A histidine is the residue to notice first on this target, N-acetylglucosamine-6-phosphate deacetylase from Gammaproteobacteria. It sits in a loop between a tyrosine and a serine, and its ring can both stack against a neighbour and form hydrogen bonds. The binder is a nanobody, a single antibody domain that reaches its target mainly through three loops, CDR1 to CDR3. Both chains are numbered sequentially from their first residue, not by an antibody scheme.

Target (the sequence may be one domain of the protein): MKYLKAPTICELETLLDSAGGSLLRVAVAPEAEGAMNAIDWLVSRGIKPSVAHTAATYEQASRAFSHGADCGVHLYNGMTGLHHREPGCCGAVLYHSVLAELIADGIHVHPVMMQLAYRMKGYQQIALITDCMRAGGLADGDYTLGAQTVTVTNGQAKTADGSLAGSTCSLDSALRNMVQLAHIPEWEAVQMASAIPAE

Starting binder: EVQLVESGGGLVQAGGSLGLSCSASGLTVSTSRNGWYRQAPGKQREFVARIDQNGEIYYADTVKGRFTISRDNAKNTVYLQMNSLKPEDTAVYYCSSSRIGRAIYWGQGTLVTVSS

Predicted starting complex, target first:
């Protein structure tokens, strides 16, 4: 995995202008040069920095959280793994008082790891997310995803060769997985799927 | 309506001390991430200190050992004690507060001027 540079202030200004003022969250790799300056700038503009897609050490991720990043995007996935001599970005997200976004499809995250996250953070610091094309409102038809054409049929997204174009896990399925596979109390799982993300 | 009101700014000689406070209404500091930022003329706003809802405290490298953040949950107030002040600490100091994943609220700012 290659390190990505943090966006410069000029690049951030361009992104904000392009979004027309609707930009609420920006993911930053804490190990990138200039990451802390970018985080400070985002916070000053009311934009919530998140940590994602990173090779950060525990110390680097912790520093991003101290500067105002408040979320680890898709915990476990695309971030440095937990190790007893280097807790990594996963360790930082689990340890600090920040939001952990979790893809609870049983494919990206093993149910035991769902339960471990729950035990360490509690339901108030976990938000269930999906990484699927089935976000409400998409009709059947052809769409472009990156350089590929993706066909949506009955809520499933597939490329032209029939391969899945991402996760098809719905939020309902993620909720069931948290309860049935990861053995998390139903009321708390409902909070992770609704009240916590709405906050 | 959320309001954050900073107070305690003023003029102080280098080497001196100053205590800032941020009184909050419309939100509860004990369940929020609370921070102080500062902005010197012509510079971007920069992080100074943060206290999270579980009491974890963080400082920018430039202020470690000189500044102390704290909170009084009963008064719903966050404090920044600034010791060993330097002219480069001159700035408008802003308090901030947010719940995880929610909007960031800012105070109006209080000016701190450190003279040599």
């Amino acid at each position: 995995m290659k390190y990505l540079k943090a966006p410069t202030i000029c690049e951030l200004e361009t992104l904000l202008d392009s979004a027309g003022g609707s930009l609420l969250r920006v993911a930053v790799a804490p190990e990138a040069e200039g990451a802390m300056n970018a985080i400070d700038w985002l916070v000053s503009r009311g934009i919530k920095p998140s940590v994602a897609h990173t090779a950060a050490t525990y110390e680097q991720a912790s520093r991003a959280f101290s500067h105002g990043a408040d979320c680890g995007v898709h915990l476990y996935n695309g971030m440095t793994g937990l190790h007893h001599r280097e807790p990594g970005c996963c360790g930082a997200v689990l340890y600090h008082s920040v939001l952990a976004e979790l893809i609870a499809d049983g494919i990206h995250v093993h149910p035991v790891m769902m339960q471990l996250a729950y035990r360490m953070k509690g339901y108030q610091q976990i938000a269930l997310i999906t990484d699927c094309m089935r976000a409400g409102g998409l009709a059947d038809g052809d769409y472009t995803l990156g350089a590929q054409t993706v066909t949506v049929t009955n809520g499933q997204a597939k490329t032209a060769d029939g391969s899945l174009a991402g996760s098809t896990c719905s939020l309902d399925s993620a909720l069931r997985n948290m309860v049935q596979l990861a053995h998390i109390p139903e009321w708390e799982a409902v909070q992770m799927a609704s009240a916590i993300p709405a906050e | 309506e959320v309001q954050l009101v900073e107070s305690g700014g003023g003029l102080v000689q280098a080497g001196g001390s100053l205590g800032l406070s941020c009184s909050a209404s419309g939100l509860t500091v004990s369940t929020s991430r609370n921070g102080w930022y500062r902005q010197a003329p012509g510079k971007q706003r920069e992080f100074v200190a943060r206290i999270d809802q579980n009491g974890e405290i963080y400082y920018a490298d430039t202020v470690k050992g000189r500044f102390t953040i704290s909170r009084d949950n009963a008064k719903n107030t966050v404090y920044l004690q600034m010791n060993s002040l330097k002219p480069e600490d001159t700035a408008v100091y802003y308090c901030s507060s947010s719940r995880i994943g929610r909007a960031i609220y800012w105070g109006q700012g209080t000016l701190v001027t450190v003279s040599s």

The histidine is the target's H96, next to Y95 and S97. In the starting model, the binder's Y58 packed against H96 and hydrogen-bonded to it, while D52, N54 and E56 reached the neighbouring S97. The binder's CDR3 lay along V98, L99 and Q125 through I100. Its R33 and R50 hydrogen-bonded to the target's backbone at F65, S66 and A69, and its framework residues Y37 and W106, with I104 of CDR3, covered the target's V43.

All of this is computed, not measured: the structures are models, and each effect on binding was judged from how a structure prediction model rated the interface. Each variant was built on the current lead, which at first was the starting binder.

## Variant 1: Y58F

This substitution was in CDR2. Y58 packed on the target's S66 and H96, and its side chain also hydrogen-bonded to H96.

The Y58F mutation was predicted to boost affinity for the target, and the variant became the current lead. F58 kept the packing on S66 and H96 but lost the hydrogen bond, while the binder's E56 gained one to H96. The ring contact probably mattered more here than the hydroxyl group, whose bonding role E56 could take over.

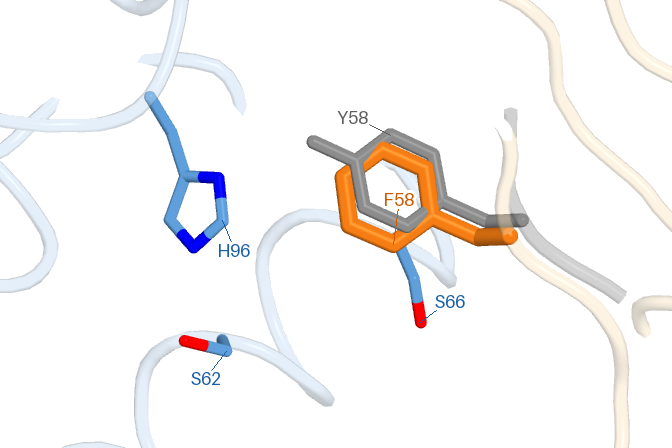
Y58F in close-up, with the old side chain in gray, the new one in orange and the target's S62, S66 and H96 in blue. Here and below, any dashes link polar atoms that lie close in one sampled model; a bond that most other predictions lack is treated as absent in the text.

## Variant 2: I100D

I100, in CDR3, packed its nonpolar side chain on the target's V98, L99 and Q125. The substitution put a negatively charged aspartate there.

Introducing I100D into the binder was predicted to decrease its affinity for the target by a large margin, so the Y58F design remained the current lead. The model gave no trustworthy placement for the new interface, so there were no new contacts to read. The likely reason is that a charged group is a poor partner for the nonpolar side chains of V98 and L99.

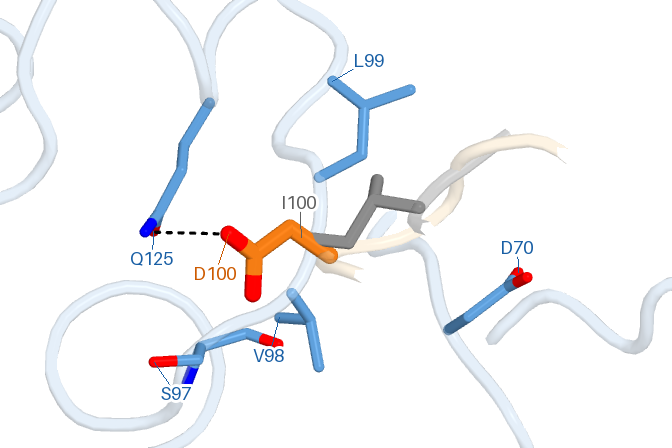
I100D in close-up, with the target's D70, S97, V98, L99 and Q125.

## Variant 3: G101E

G101 has no side chain to offer. Its own backbone hydrogen-bonded to the target's K48 and D70, and the substitution added a long, negatively charged side chain.

Binding to the target after G101E was predicted to be reduced, tentatively, and the current lead stayed in place. E101 formed a salt bridge with the target's R25 and packed on L99, but another negative charge lay close by. G101's backbone bonds were gone, although R99 of the binder gained one to K48, and I100 lost its contact with Q125. The salt bridge probably did not repay those losses.

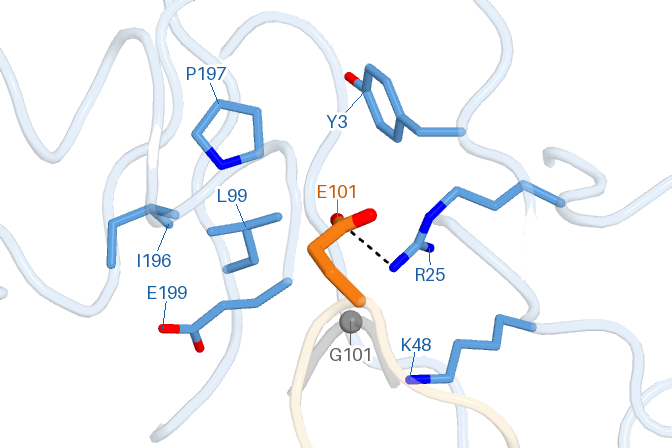
G101E in close-up, with the target's Y3, R25, K48, L99, I196, P197 and E199.

## Variant 4: F58R, I100L and G101I

Three substitutions came together. F58 packed on the target's S66 and H96, I100 on V98, L99 and Q125, and G101 bonded through its backbone to K48 and D70.

The combined F58R, I100L and G101I mutations were predicted to compromise affinity for the target severely, and the current lead was kept. The modelled complex was too uncertain to show where the new residues went. Replacing a ring with a charged chain at 58 and adding bulk at 101 are both plausible causes, but the variant cannot separate them.

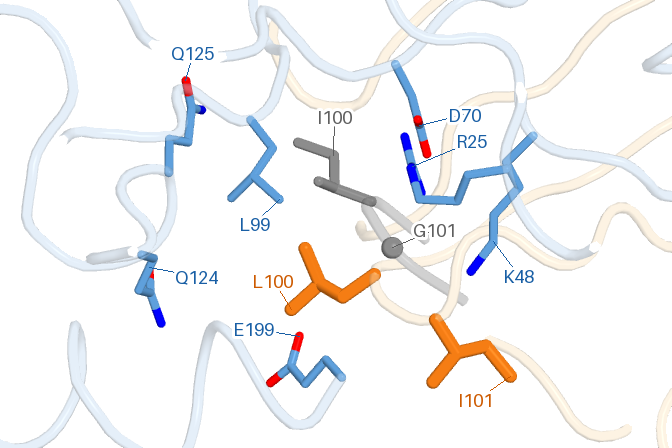
I100L and G101I laid onto the earlier design's pose, with the target's R25, K48, D70, L99, Q124, Q125 and E199.

## Variant 5: F58Y, I100V and G101T

The same three positions changed again, this time more conservatively. The old contacts were those just described: F58 on S66 and H96, I100 on V98, L99 and Q125, and G101's backbone with K48 and D70.

Introducing F58Y, I100V and G101T into the binder was predicted to decrease its affinity for the target greatly, and the current lead did not change. Again no dependable interface emerged. F58Y merely restored the starting residue, which had supported a readable interface, so it is unlikely to explain so large a drop alone. The contacts do not settle how the other two share the blame.

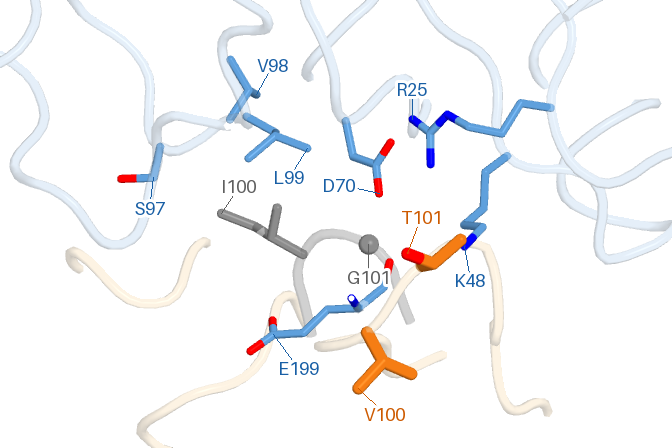
I100V and G101T laid onto the earlier design's pose, with the target's R25, K48, D70, S97, V98, L99 and E199.

## Variant 6: R33Y, R50S and G101D

R33, in CDR1, hydrogen-bonded through its side chain to the target's backbone at F65 and A69 and packed on D70. R50, in CDR2, did the same kind of bonding to the backbone of S66. G101 again contributed its backbone bonds to K48 and D70.

Binding to the target after R33Y, R50S and G101D was predicted to be much reduced, tentatively, which left the current lead standing. The model could not place the altered binder reliably. Losing two long, positively charged side chains that bonded to the target's backbone is a reasonable suspect, but G101D arrived with them and may share the cause.

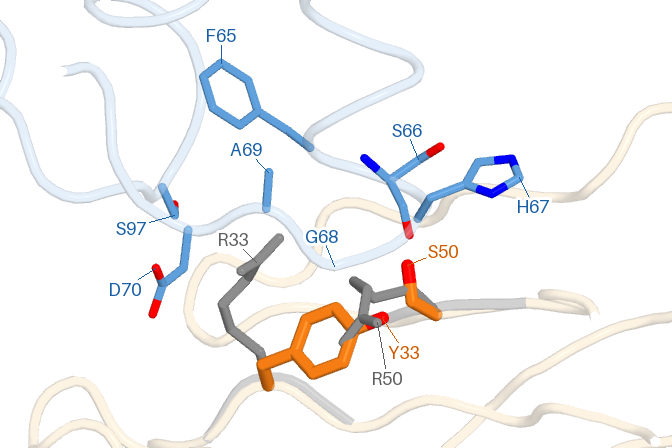
R33Y and R50S laid onto the earlier design's pose, with the target's F65, S66, H67, G68, A69, D70 and S97.

## Variant 7: T31R, N54R and A103R

Three arginines were introduced. T31 in CDR1 and A103 in CDR3 had no lasting contact with the target, while N54 in CDR2 hydrogen-bonded to S97.

The T31R, N54R and A103R mutations were together predicted to boost affinity for the target, and this variant became the current lead. R54 now hydrogen-bonded to the backbone of the target's Y95 instead of to S97. R31 and R103 still made no lasting contact. One exchanged hydrogen bond does not clearly account for the gain, and the three substitutions cannot be credited separately.

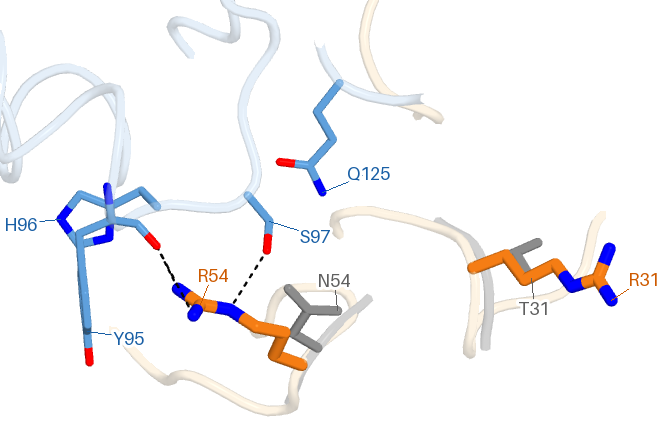
N54R and T31R in close-up, with the target's Y95, H96, S97 and Q125.

## Variant 8: R54N, F58W and I104T

R54 hydrogen-bonded to the backbone of Y95, F58 packed on S66 and H96, and I104 in CDR3 packed on the target's V43, G46 and K48. The substitutions restored asparagine at 54, enlarged the ring at 58 and put a smaller, more polar residue at 104.

Introducing R54N, F58W and I104T into the binder was predicted to decrease its affinity for the target, and the current lead held. N54 returned to S97, and W58 kept its contacts while adding S62. E56 also gained a hydrogen bond to Y95. T104, however, kept only a marginal contact with K48, and W106 lost S44. The lost nonpolar contact with V43 is the likeliest cause, though the changes were not tested apart.

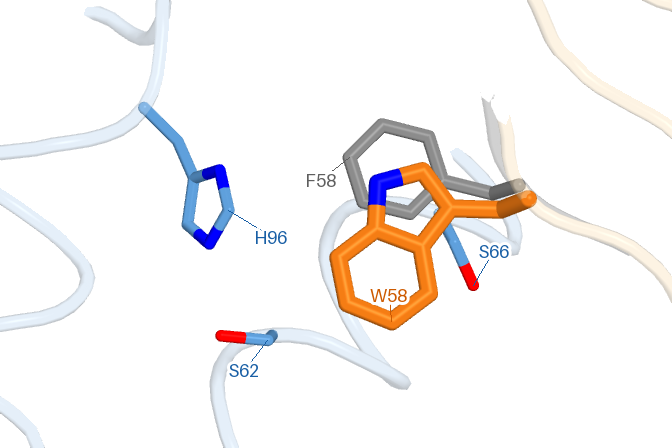
F58W in close-up, with the target's S62, S66 and H96.

## Variant 9: R33H, F58Y and I100Q

R33 bonded to the backbone of F65 and A69 and packed on D70. F58 packed on S66 and H96, and I100 now touched S97 as well as V98, L99 and Q125.

Binding to the target after R33H, F58Y and I100Q was predicted to be reduced, tentatively, so the current lead was retained. H33 shifted to S97, Y58 regained its hydrogen bond to H96, and Q100 bonded to the backbone of Q124 and packed on Q125. Q100 no longer touched V98 or L99, and G101 lost its backbone bond to K48. A polar side chain probably suited the nonpolar stretch less well than isoleucine, but the other two substitutions may have contributed.

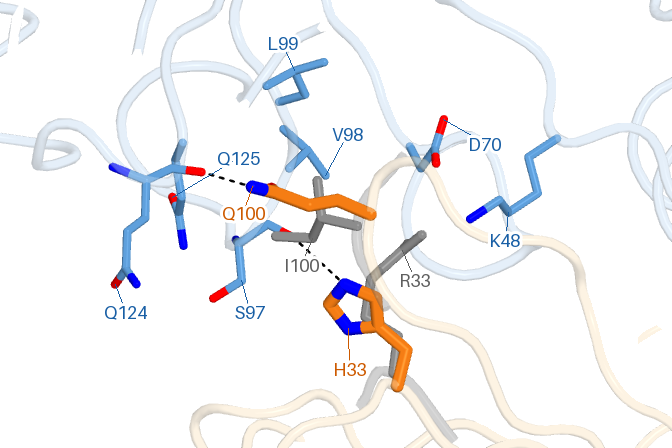
I100Q and R33H in close-up, with the target's K48, D70, S97, V98, L99, Q124 and Q125.

## Variant 10: N34D, R54P and E56L

N34 in CDR1 had no lasting contact with the target. In CDR2, R54 hydrogen-bonded to the backbone of Y95, and E56 hydrogen-bonded to H96.

The N34D, R54P and E56L mutations were together predicted to boost affinity for the target, giving a new current lead. L56 packed on Y95, P54 made only a glancing contact with S97, and D34 touched nothing lastingly. Nearby, R33 and D52 both gained hydrogen bonds to the backbone of S97, while R33 and G101 each lost a contact with D70. Leucine's nonpolar side chain probably suited the ring of Y95, though the gain belongs to the set of three.

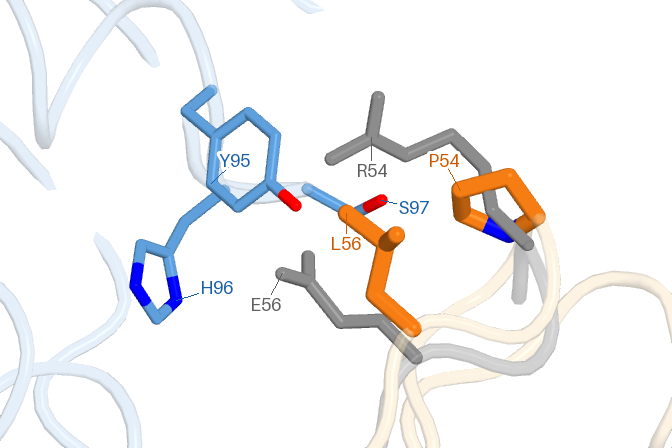
R54P and E56L in close-up, with the target's Y95, H96 and S97.

## Variant 11: R99M

R99, in CDR3, made only a slight contact with the target's Q124. The substitution replaced its charged side chain with a nonpolar one.

Introducing R99M into the binder was predicted to leave its affinity for the target unchanged, and the current lead was not replaced. The backbones of M99 and R102 now hydrogen-bonded to K48, while G101's bond to K48 disappeared. R33 lost its bond to S97, and R102 lost its packing on E199. The old side chain had little contact to lose, which probably explains the small effect.

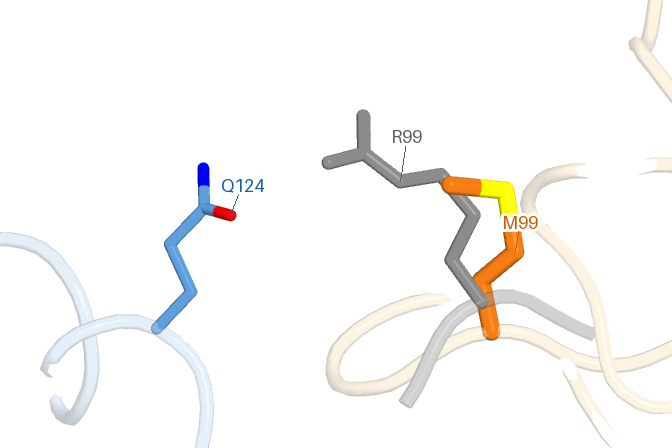
R99M in close-up, with the target's Q124.

## Variant 12: R50T, R99Y and G101A

R50 hydrogen-bonded to the backbone of S66 and packed on the same residue. R99 made its slight contact with Q124, and G101 bonded through its backbone to K48.

Binding to the target after R50T, R99Y and G101A was predicted to be reduced, tentatively, and the current lead stayed. T50 still packed on S66 but lost the hydrogen bond. Y99 bonded through its backbone to K48, and A101 through its backbone to D70, while R33 lost its contacts with S97. Threonine's shorter side chain at 50 is a likely contributor, but not one that was isolated.

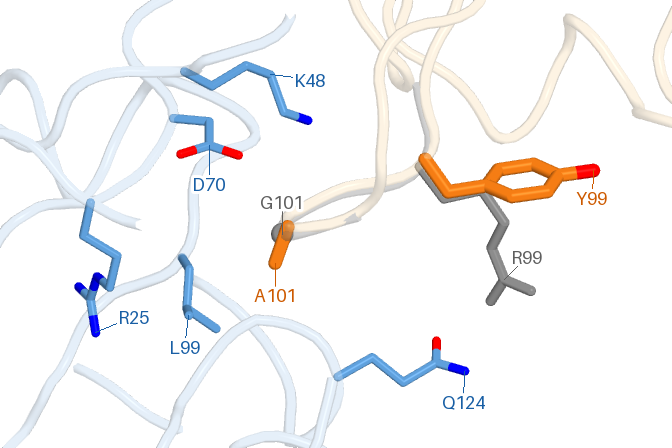
G101A and R99Y in close-up, with the target's R25, K48, D70, L99 and Q124.

## Variant 13: D52K, Q53S and R103Y

D52, in CDR2, hydrogen-bonded to the backbone of S97 and packed on it. Q53 only grazed S97 and Q125, and R103 had no lasting contact.

The D52K, Q53S and R103Y mutations were together predicted to compromise affinity for the target severely, and the current lead was unchanged. No reliable arrangement was left to examine. D52 had the most contact to lose, and D52K reversed its charge, so it is the leading suspect, but the other two came with it.

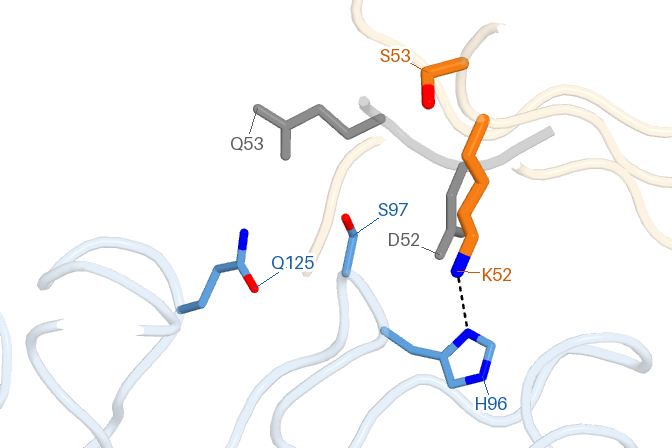
D52K and Q53S in close-up, with the target's H96, S97 and Q125.

## Variant 14: I100V

I100 packed on the target's S97, V98, L99 and Q125. Valine is slightly smaller but also branched and nonpolar.

Introducing I100V into the binder was predicted to leave its affinity for the target unchanged, and the current lead was kept. V100 touched the same four residues. The position probably needs a compact nonpolar side chain more than it needs isoleucine in particular.

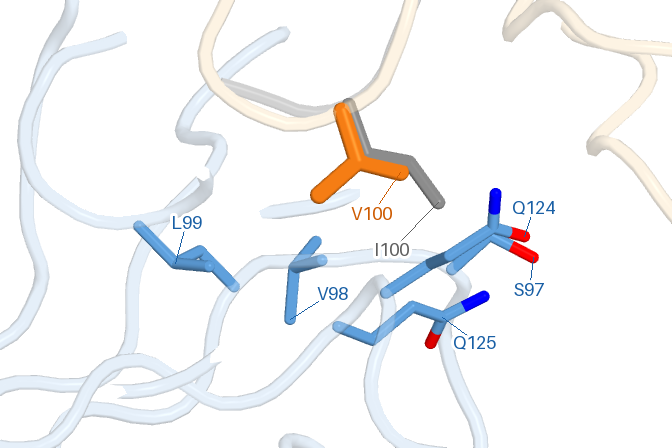
I100V in close-up, with the target's S97, V98, L99, Q124 and Q125.

## Variant 15: R33H, F58E and I100W

R33 hydrogen-bonded to the backbone of F65, A69 and S97 and packed on S97. F58 packed on S66 and H96, and I100 on S97, V98, L99 and Q125.

Binding to the target after R33H, F58E and I100W was predicted to be much reduced, tentatively, and the current lead survived. The model offered no pose firm enough to interpret. F58E swapped a ring for a charge beside H96, and I100W added considerable bulk. Either could have hurt, and the result does not say which did.

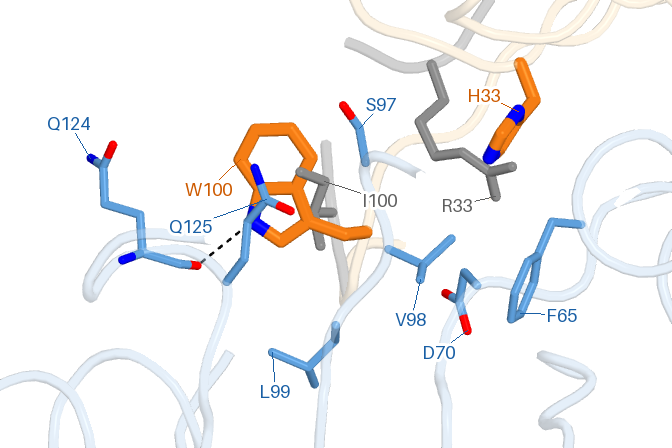
I100W and R33H in close-up, with the target's F65, D70, S97, V98, L99, Q124 and Q125.

## The best design

The overall best was the lead set by N34D, R54P and E56L. Relative to the starting binder, it carries T31R, N34D, N54P, E56L, Y58F and A103R, and its predicted binding is far better.

Final binder: EVQLVESGGGLVQAGGSLGLSCSASGLTVSRSRDGWYRQAPGKQREFVARIDQPGLIFYADTVKGRFTISRDNAKNTVYLQMNSLKPEDTAVYYCSSSRIGRRIYWGQGTLVTVSS

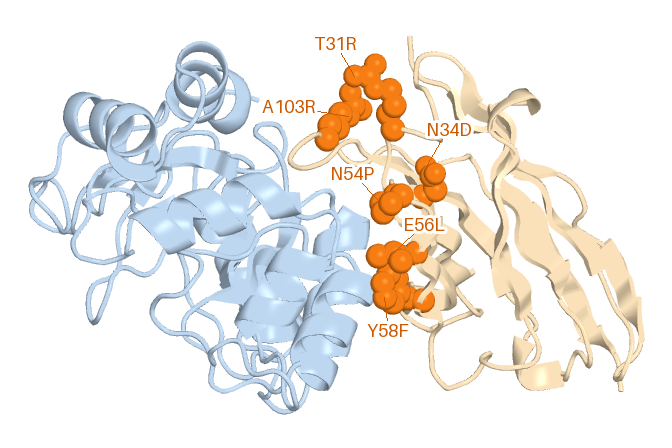
The whole final complex, with the target in pale blue, the binder in pale orange and the side chains that differ from the start as orange spheres.

## What this target wants from a binder

The predictions favor an uncharged aromatic residue at binder position 58, against the target's S66 and H96. Phenylalanine was preferred to tyrosine in the one direct comparison. Tryptophan kept the contact but was tested only in a weaker combination, and arginine and glutamate appeared only in combinations that failed badly.

Position 100 faces V98 and L99 and favors a compact, branched nonpolar side chain: isoleucine and valine were predicted to be equivalent in the final lead. Aspartate alone was strongly disfavored. Glutamine, leucine and tryptophan also came with losses, but always in company. At neighbouring 101, glycine is the safest choice. Glutamate alone was worse, and every other replacement belonged to a weaker set.

Arginines at 33 and 50 suit the target's exposed backbone bonding groups around F65, S66 and A69, and no set that replaced either one improved the prediction. D52, which bonds to the backbone of S97, also looks worth keeping, although its replacement was never tested alone. A nonpolar residue at 104 appears to suit V43, again with that doubt.

Leucine at 56, against Y95, belonged to a favorable set. Position 54 is harder to read, because asparagine, arginine and proline all appeared in leads. Position 99 tolerated methionine. The substitutions at 31, 34 and 103 arrived in favorable sets without lasting contacts, so their separate value is unknown. Y37, F47, R102 and W106 also touch the target in the final model, but none of them was varied.

Above all, the predictions advise against putting charge where the binder meets V98 and L99, and against giving up the arginines that bond to the target's backbone without a test of each change alone.